User: A tyrosine sits amid the strands of this site, with both nonpolar and polar side chains for company. The target is a bacterial DUF1579 domain-containing protein: MKKLITLIIIASSSLIFNSQASLGERIEQDGIGWIIGSWSVERDGNKLEISYKWAVKDHIISSHLKMPGVEGFSVIGINPKSGDVEQSGFNSRGSKITGKWGPKGDMPMLKYTSINDADETQTAAVAFRKVDEKTIEVQIFSADDSGKVGDSADYTFEMTKVKE

The starting minibinder has 74 residues: MKSIKDLKDILMEIIFDYVFGMDKDVVDDLLDRFAEFDIDDFDFDDDEIDDEFRREYRFARRLLRRRRRRRRRR

Here is the predicted structure of the unmutated complex.
Amino acid sequence: MKKLITLIIIASSSLIFNSQASLGERIEQDGIGWIIGSWSVERDGNKLEISYKWAVKDHIISSHLKMPGVEGFSVIGINPKSGDVEQSGFNSRGSKITGKWGPKGDMPMLKYTSINDADETQTAAVAFRKVDEKTIEVQIFSADDSGKVGDSADYTFEMTKVKE
Amino acid sequence: MKSIKDLKDILMEIIFDYVFGMDKDVVDDLLDRFAEFDIDDFDFDDDEIDDEFRREYRFARRLLRRRRRRRRRR
């Protein structure tokens, strides 16, 4: 019964009210669980594959990129200080990516900065829209130095879910 | 002589590398190679060129213009 009393005290504090939902809970609440899976597109002999998988169920998503001449890997998790959903990773060209996930309307959007081995940076934003159970639309936005993106995408293309 | 297939290949590399390759040196090299094409030198064949190609081309042109504006500031 001591555990019940402790839970009541915690539940009445502002700390419990501000406690963070897990990444899995946020994804379910936002209705974006469809992004979990492996996605591919091929155009004119160029193939791109992106996989989002639970590395630690409900807490950490891995992002695995494969395309001609580069492979990349990132982790997606909640920053405990800010509460932001962050992505950090590296690719086979020696670049480091850091970014934050947030909404663009109903779409999940990653705003990110990359830095290469020549200390050069690039910023961009990418959003994902569900088309149907096996198809997503990738939307590319430019981002300024402050992270501001335009109202509409600069370019869009579809990806198809890969069967396991 | 440059072909429409070469242009298509470069456009897709630009798109994938701009968003996912994440290496400014690679993107700049691809944009330099793209700038060597003159679309007016090609006859479009609607059998193999569609609205998506035109969108890809416009996007690559936009990236090229943005880079040229930044270089004029040096």

How should I read the comparisons?

Model: The structures are computed models, so every effect on binding is a prediction, not a measurement.

User: In binder helix 1, V19 touches target V126 and I140, and its backbone hydrogen-bonds to that tyrosine, Y112. What does V19→A do?

Model: It comes out far ahead in the prediction and becomes the working design. Alanine keeps the bond and meets target I140 and F157, while binder F20 gains target F128. The smaller side chain may let the helix seat better.

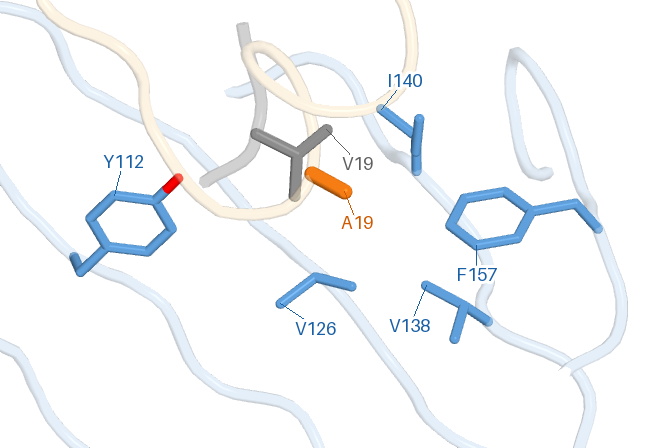
V19→A beside target Y112, I140 and F157, with the old side chain gray, the new one orange and target residues blue. Each close-up shows one of several predicted models, with close polar atoms joined by dashes; the description keeps to bonds found in a majority of the models.

User: On that helix, D9 now hydrogen-bonds to target N46, and M12 touches target R43 and N46. What about D9→S + M12→F?

Model: This mutant comes out behind. Phenylalanine adds target K47 and P68, but serine loses the bond. The pair alone cannot separate their effects.

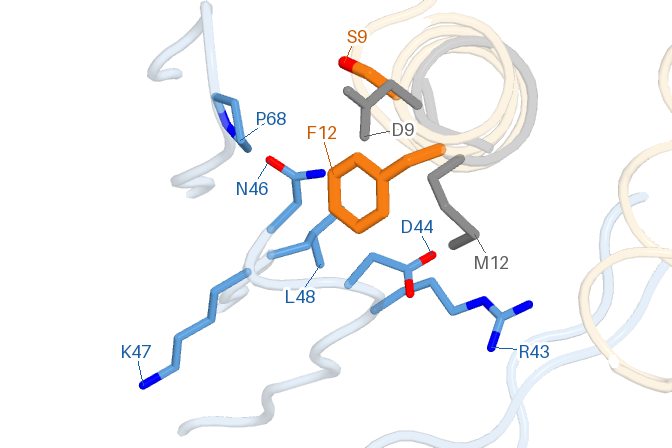
D9→S + M12→F near target R43, N46, K47 and P68.

User: And D9→S alone, changing just that partner of target N46?

Model: It also comes out behind. Serine only grazes target D44 and N46, suggesting that aspartate's hydrogen bond is useful.

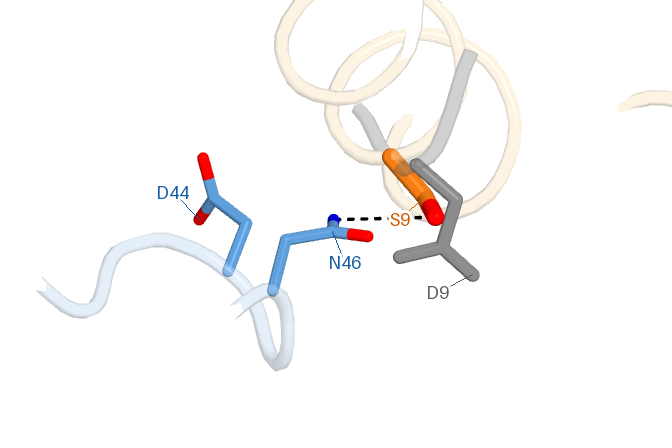
D9→S beside target D44 and N46.

User: Binder A19 rests against target I140 and F157. How does A19→G fare?

Model: The prediction puts it behind. The backbone bond to target Y112 survives, but both nonpolar contacts vanish. A methyl group seems the right size, and glycine may also loosen the helix.

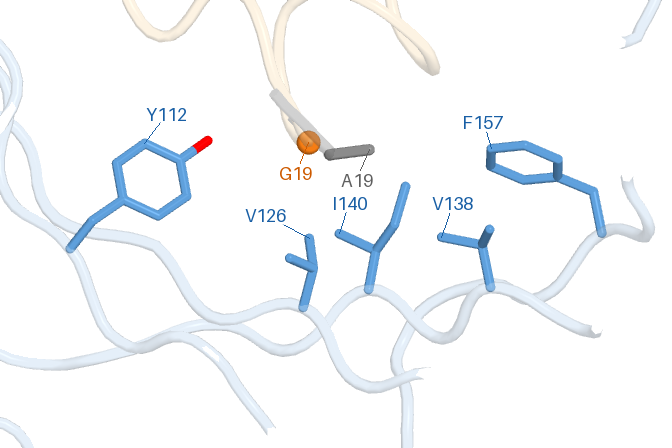
A19→G among target Y112, I140 and F157.

User: Binder I15, a turn earlier, touches target Y155 and F157. What happens with I15→V?

Model: It comes out about level, so isoleucine stays. Valine reaches both rings, which probably makes the extra carbon dispensable.

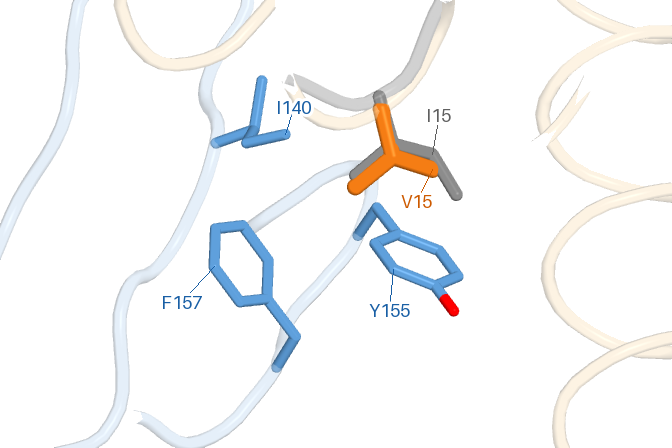
I15→V beside target Y155 and F157.

User: In helix 1, F16 contacts target V41, N46, K47, L48, M67 and P68. What about F16→L?

Model: Leucine comes out behind. Of those partners it retains only L48 and M67, probably because it cannot span the patch as a flat ring does.

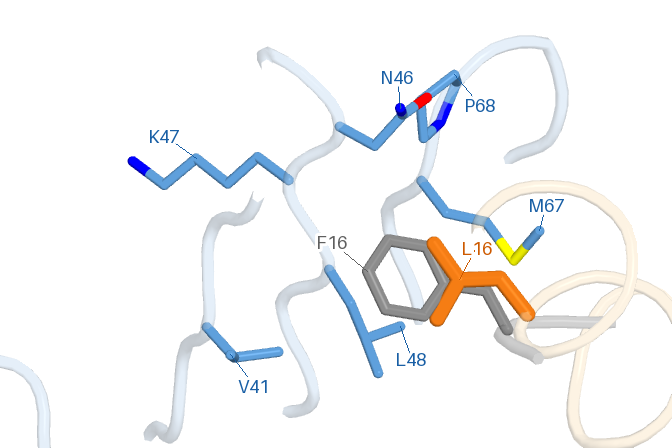
F16→L among target V41, L48 and M67.

User: G21, in the following binder loop, brushes target M67, R93 and Y112. What does G21→R do?

Model: It comes out behind in the prediction. Arginine gains contacts including target Q122 and A124, but binder F20 loses target F128 and V138. The added bulk may pull that neighboring ring out of place.

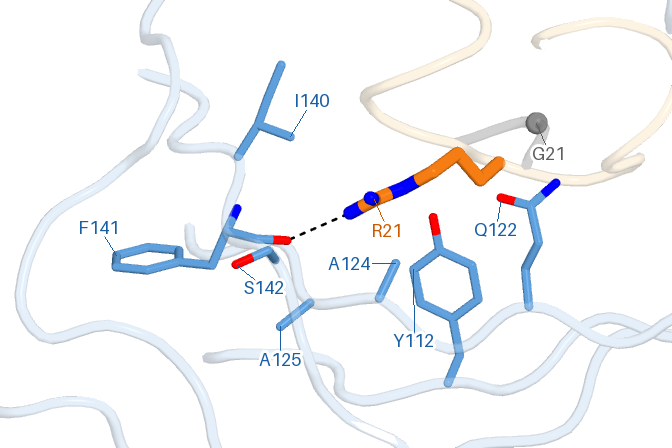
G21→R near target Y112, Q122 and A124.

User: Binder loop residue M22 touches target Y112, Q122 and A124, while K24 in helix 2 meets target E120 and Q122. And M22→I + K24→L?

Model: That pair comes out far behind. Isoleucine lies instead against target L65, M67, V70 and R93, leucine makes little contact, and binder D17 loses its salt bridge to target R93. Loop rearrangement may be responsible, though neither mutation is isolated.

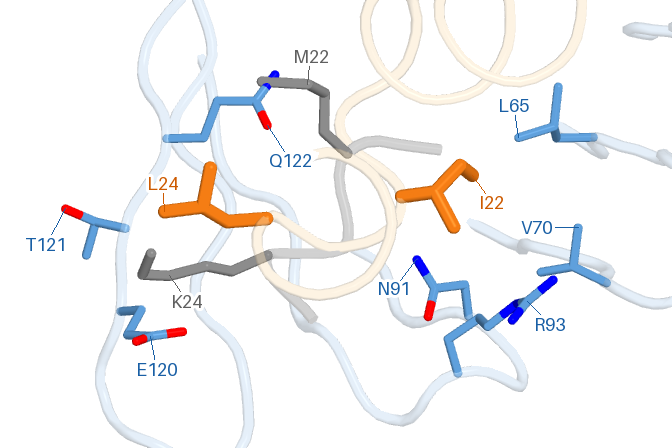
M22→I + K24→L near target L65, R93 and E120, with the old binder laid onto the new pose.

User: Back at binder F16, on the patch around target V41, L48 and M67, what about F16→R?

Model: The prediction places it far behind. Arginine keeps target N46, L48 and P68 but loses V41, K47 and M67. Its charge probably suits this largely nonpolar patch poorly.

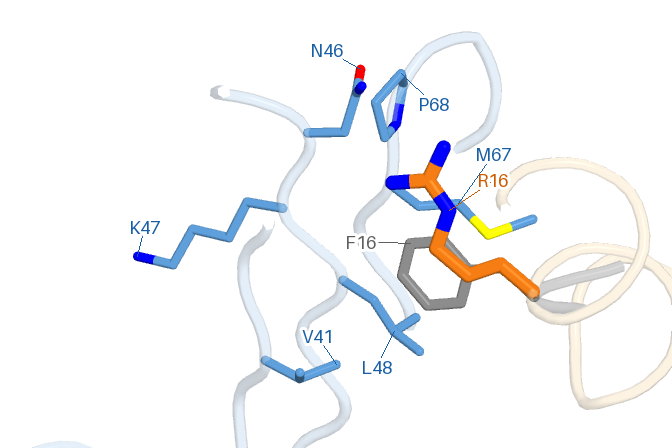
F16→R among target V41, L48 and M67.

User: Binder I15 touches target Y155 and F157, and R62 in helix 3 hydrogen-bonds to target D154's backbone. How does I15→K + R62→K fare?

Model: It comes out ahead, and both mutations join V19→A in the working design. K62 forms a salt bridge with target D154, while K15 keeps target Y155 despite the like charge of target R43 nearby. Binder D23 also gains target N91 and R93. The new polar contacts may help, but neither mutation can take sole credit.

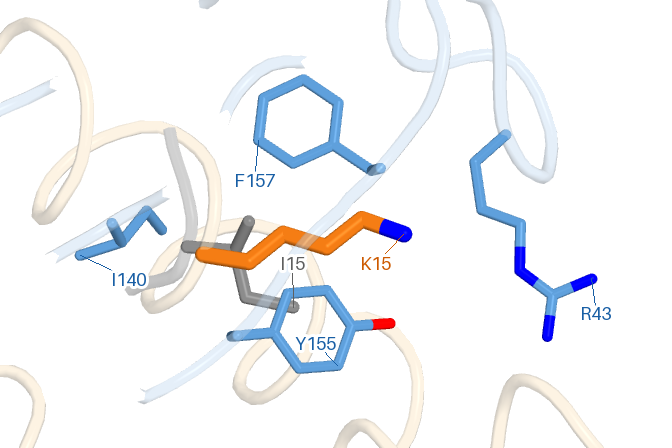
I15→K beside target R43, Y155 and F157.

User: In binder helix 2, K24 touches target E120 and V26 touches target R93. What about K24→T + V26→W?

Model: This mutant comes out far behind. Both contacts persist, but binder A19 and M22 lose backbone bonds to target Y112, as does binder G21 to target R93. Together the mutations may displace the loop.

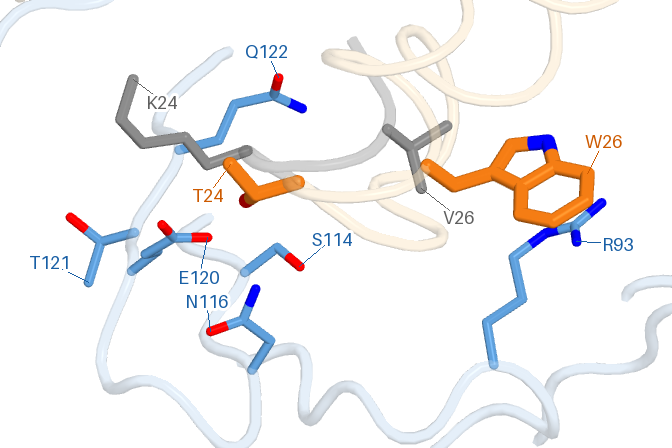
K24→T + V26→W near target R93 and E120.

User: Binder loop residue D23 bonds to target N91, R93, S95 and S114, and binder K24 meets target E120. What does D23→Q + K24→R do?

Model: It comes out roughly even and is not kept. Glutamine touches target R93 and N116 and bonds to S95, while arginine adds target T121's backbone. Gains may offset losses.

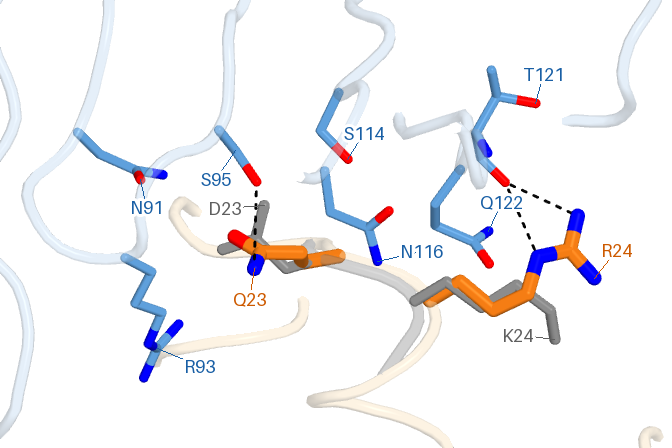
D23→Q + K24→R near target R93, S95 and T121.

User: R55 in binder helix 3 hydrogen-bonds to target Y155 and the T156 backbone. And R55→W?

Model: The prediction is about level, so arginine stays. Tryptophan lies against target Y155 without either bond, suggesting that those bonds add little or that ring contact compensates.

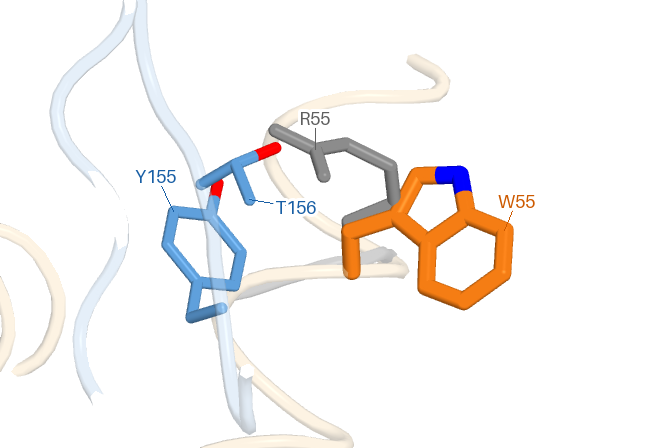
R55→W beside target Y155 and T156.

User: Binder M12 touches target R43, D44 and N46, and binder A19 faces target I140 and F157. What about M12→A + A19→D?

Model: It comes out far behind, with no reliable placement of the binder from which to read contacts. Burying aspartate's charge is a plausible cause, but shortening methionine may contribute.

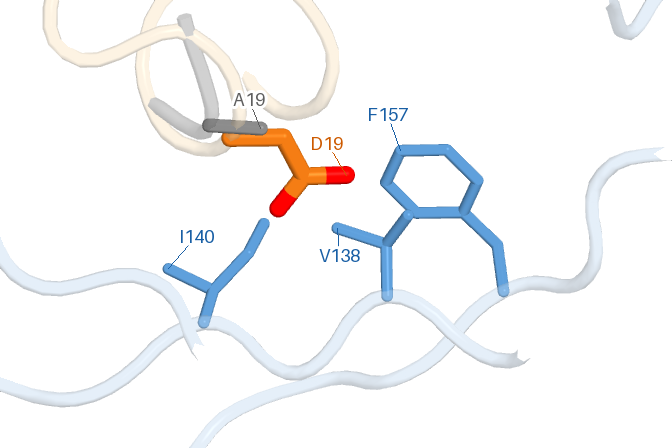
A19→D near target V138, I140 and F157, with the mutant laid onto the earlier design's pose.

User: Binder V26 leans on target R93. How does V26→E fare?

Model: It comes out about even, and valine stays. Glutamate makes a salt bridge to target R93 while binder D23 loses its own, so one pairing apparently replaces another.

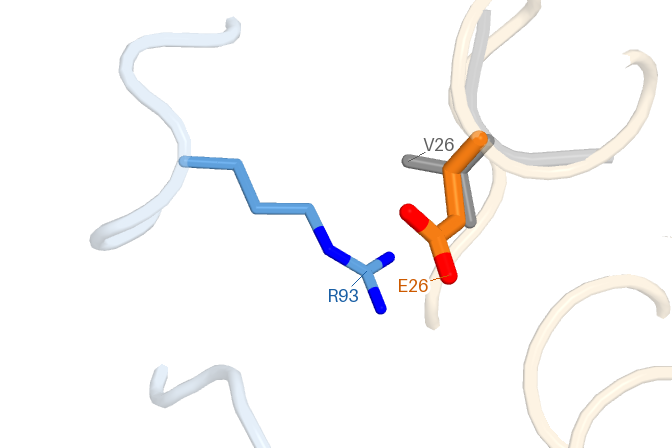
V26→E beside target R93.

User: Binder F16 now touches target V41, N46 and L48. E56 in helix 3 pairs with target R43 and touches target Y155. What about F16→Y + E56→F?

Model: In the prediction, this pair comes out far behind. Tyrosine adds a bond to target N46's backbone, while phenylalanine keeps target Y155 but forfeits the salt bridge. Binder G21 and M22 also lose backbone bonds. These losses may explain the result, without singling out either mutation.

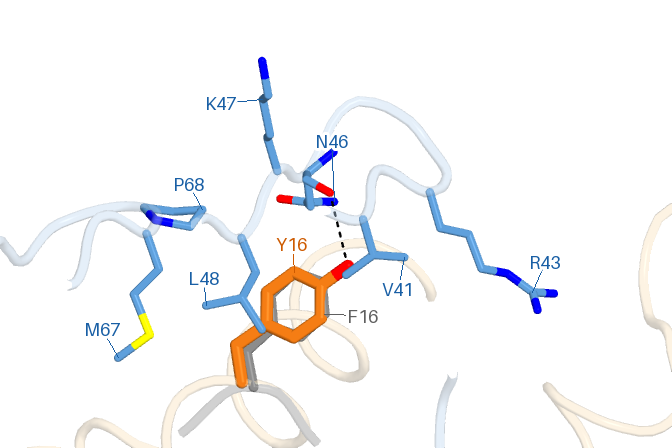
F16→Y among target V41, N46 and L48.

User: K8 in binder helix 1 skims target D44, and R66 in helix 3 forms a salt bridge with target D154. What does K8→P + R66→S do?

Model: It comes out behind. Proline still only skims target D44, and serine finds no lasting partner. The missing salt bridge, proline's strain on the helix, or both could be responsible.

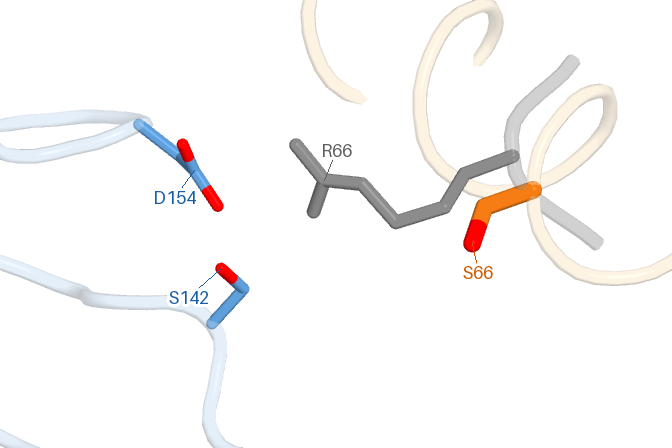
R66→S near target S142 and D154.

User: Which design is best overall?

Model: The working design with V19→A + I15→K + R62→K, which comes out far ahead of the start and has a confidently predicted interface: MKSIKDLKDILMEIKFDYAFGMDKDVVDDLLDRFAEFDIDDFDFDDDEIDDEFRREYRFARKLLRRRRRRRRRR

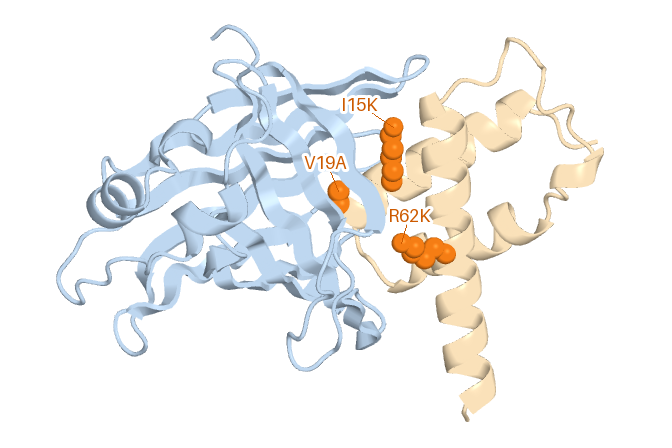
The final complex, with the target pale blue, the binder pale orange and side chains that differ from the start as orange spheres.

User: What does this target want from a binder?

Model: The predictions favor a nonpolar core on helix 1: phenylalanine at 16 against target V41 and L48, and alanine at 19 against target I140 and F157. Binder F20, never itself varied, reaches target L48, L65 and F128. In the loop they favor glycine at 21, with backbone bonds from binder A19 and M22 to target Y112 intact.

Around that core, the favored design matches charges: acidic residues at 17 and 23 for target R93, acidic ones at 50, 52 and 56 for target R43, and basic ones at 62 and 66 for target D154. Binder positions 15, 23, 26 and 55 tolerate some substitutions.

The predictions argue against serine at 9, leucine or arginine at 16, valine or glycine at 19, and arginine at 21. Less certainly, since the evidence comes from paired mutations, they disfavor charge at 19 and changes that displace the loop.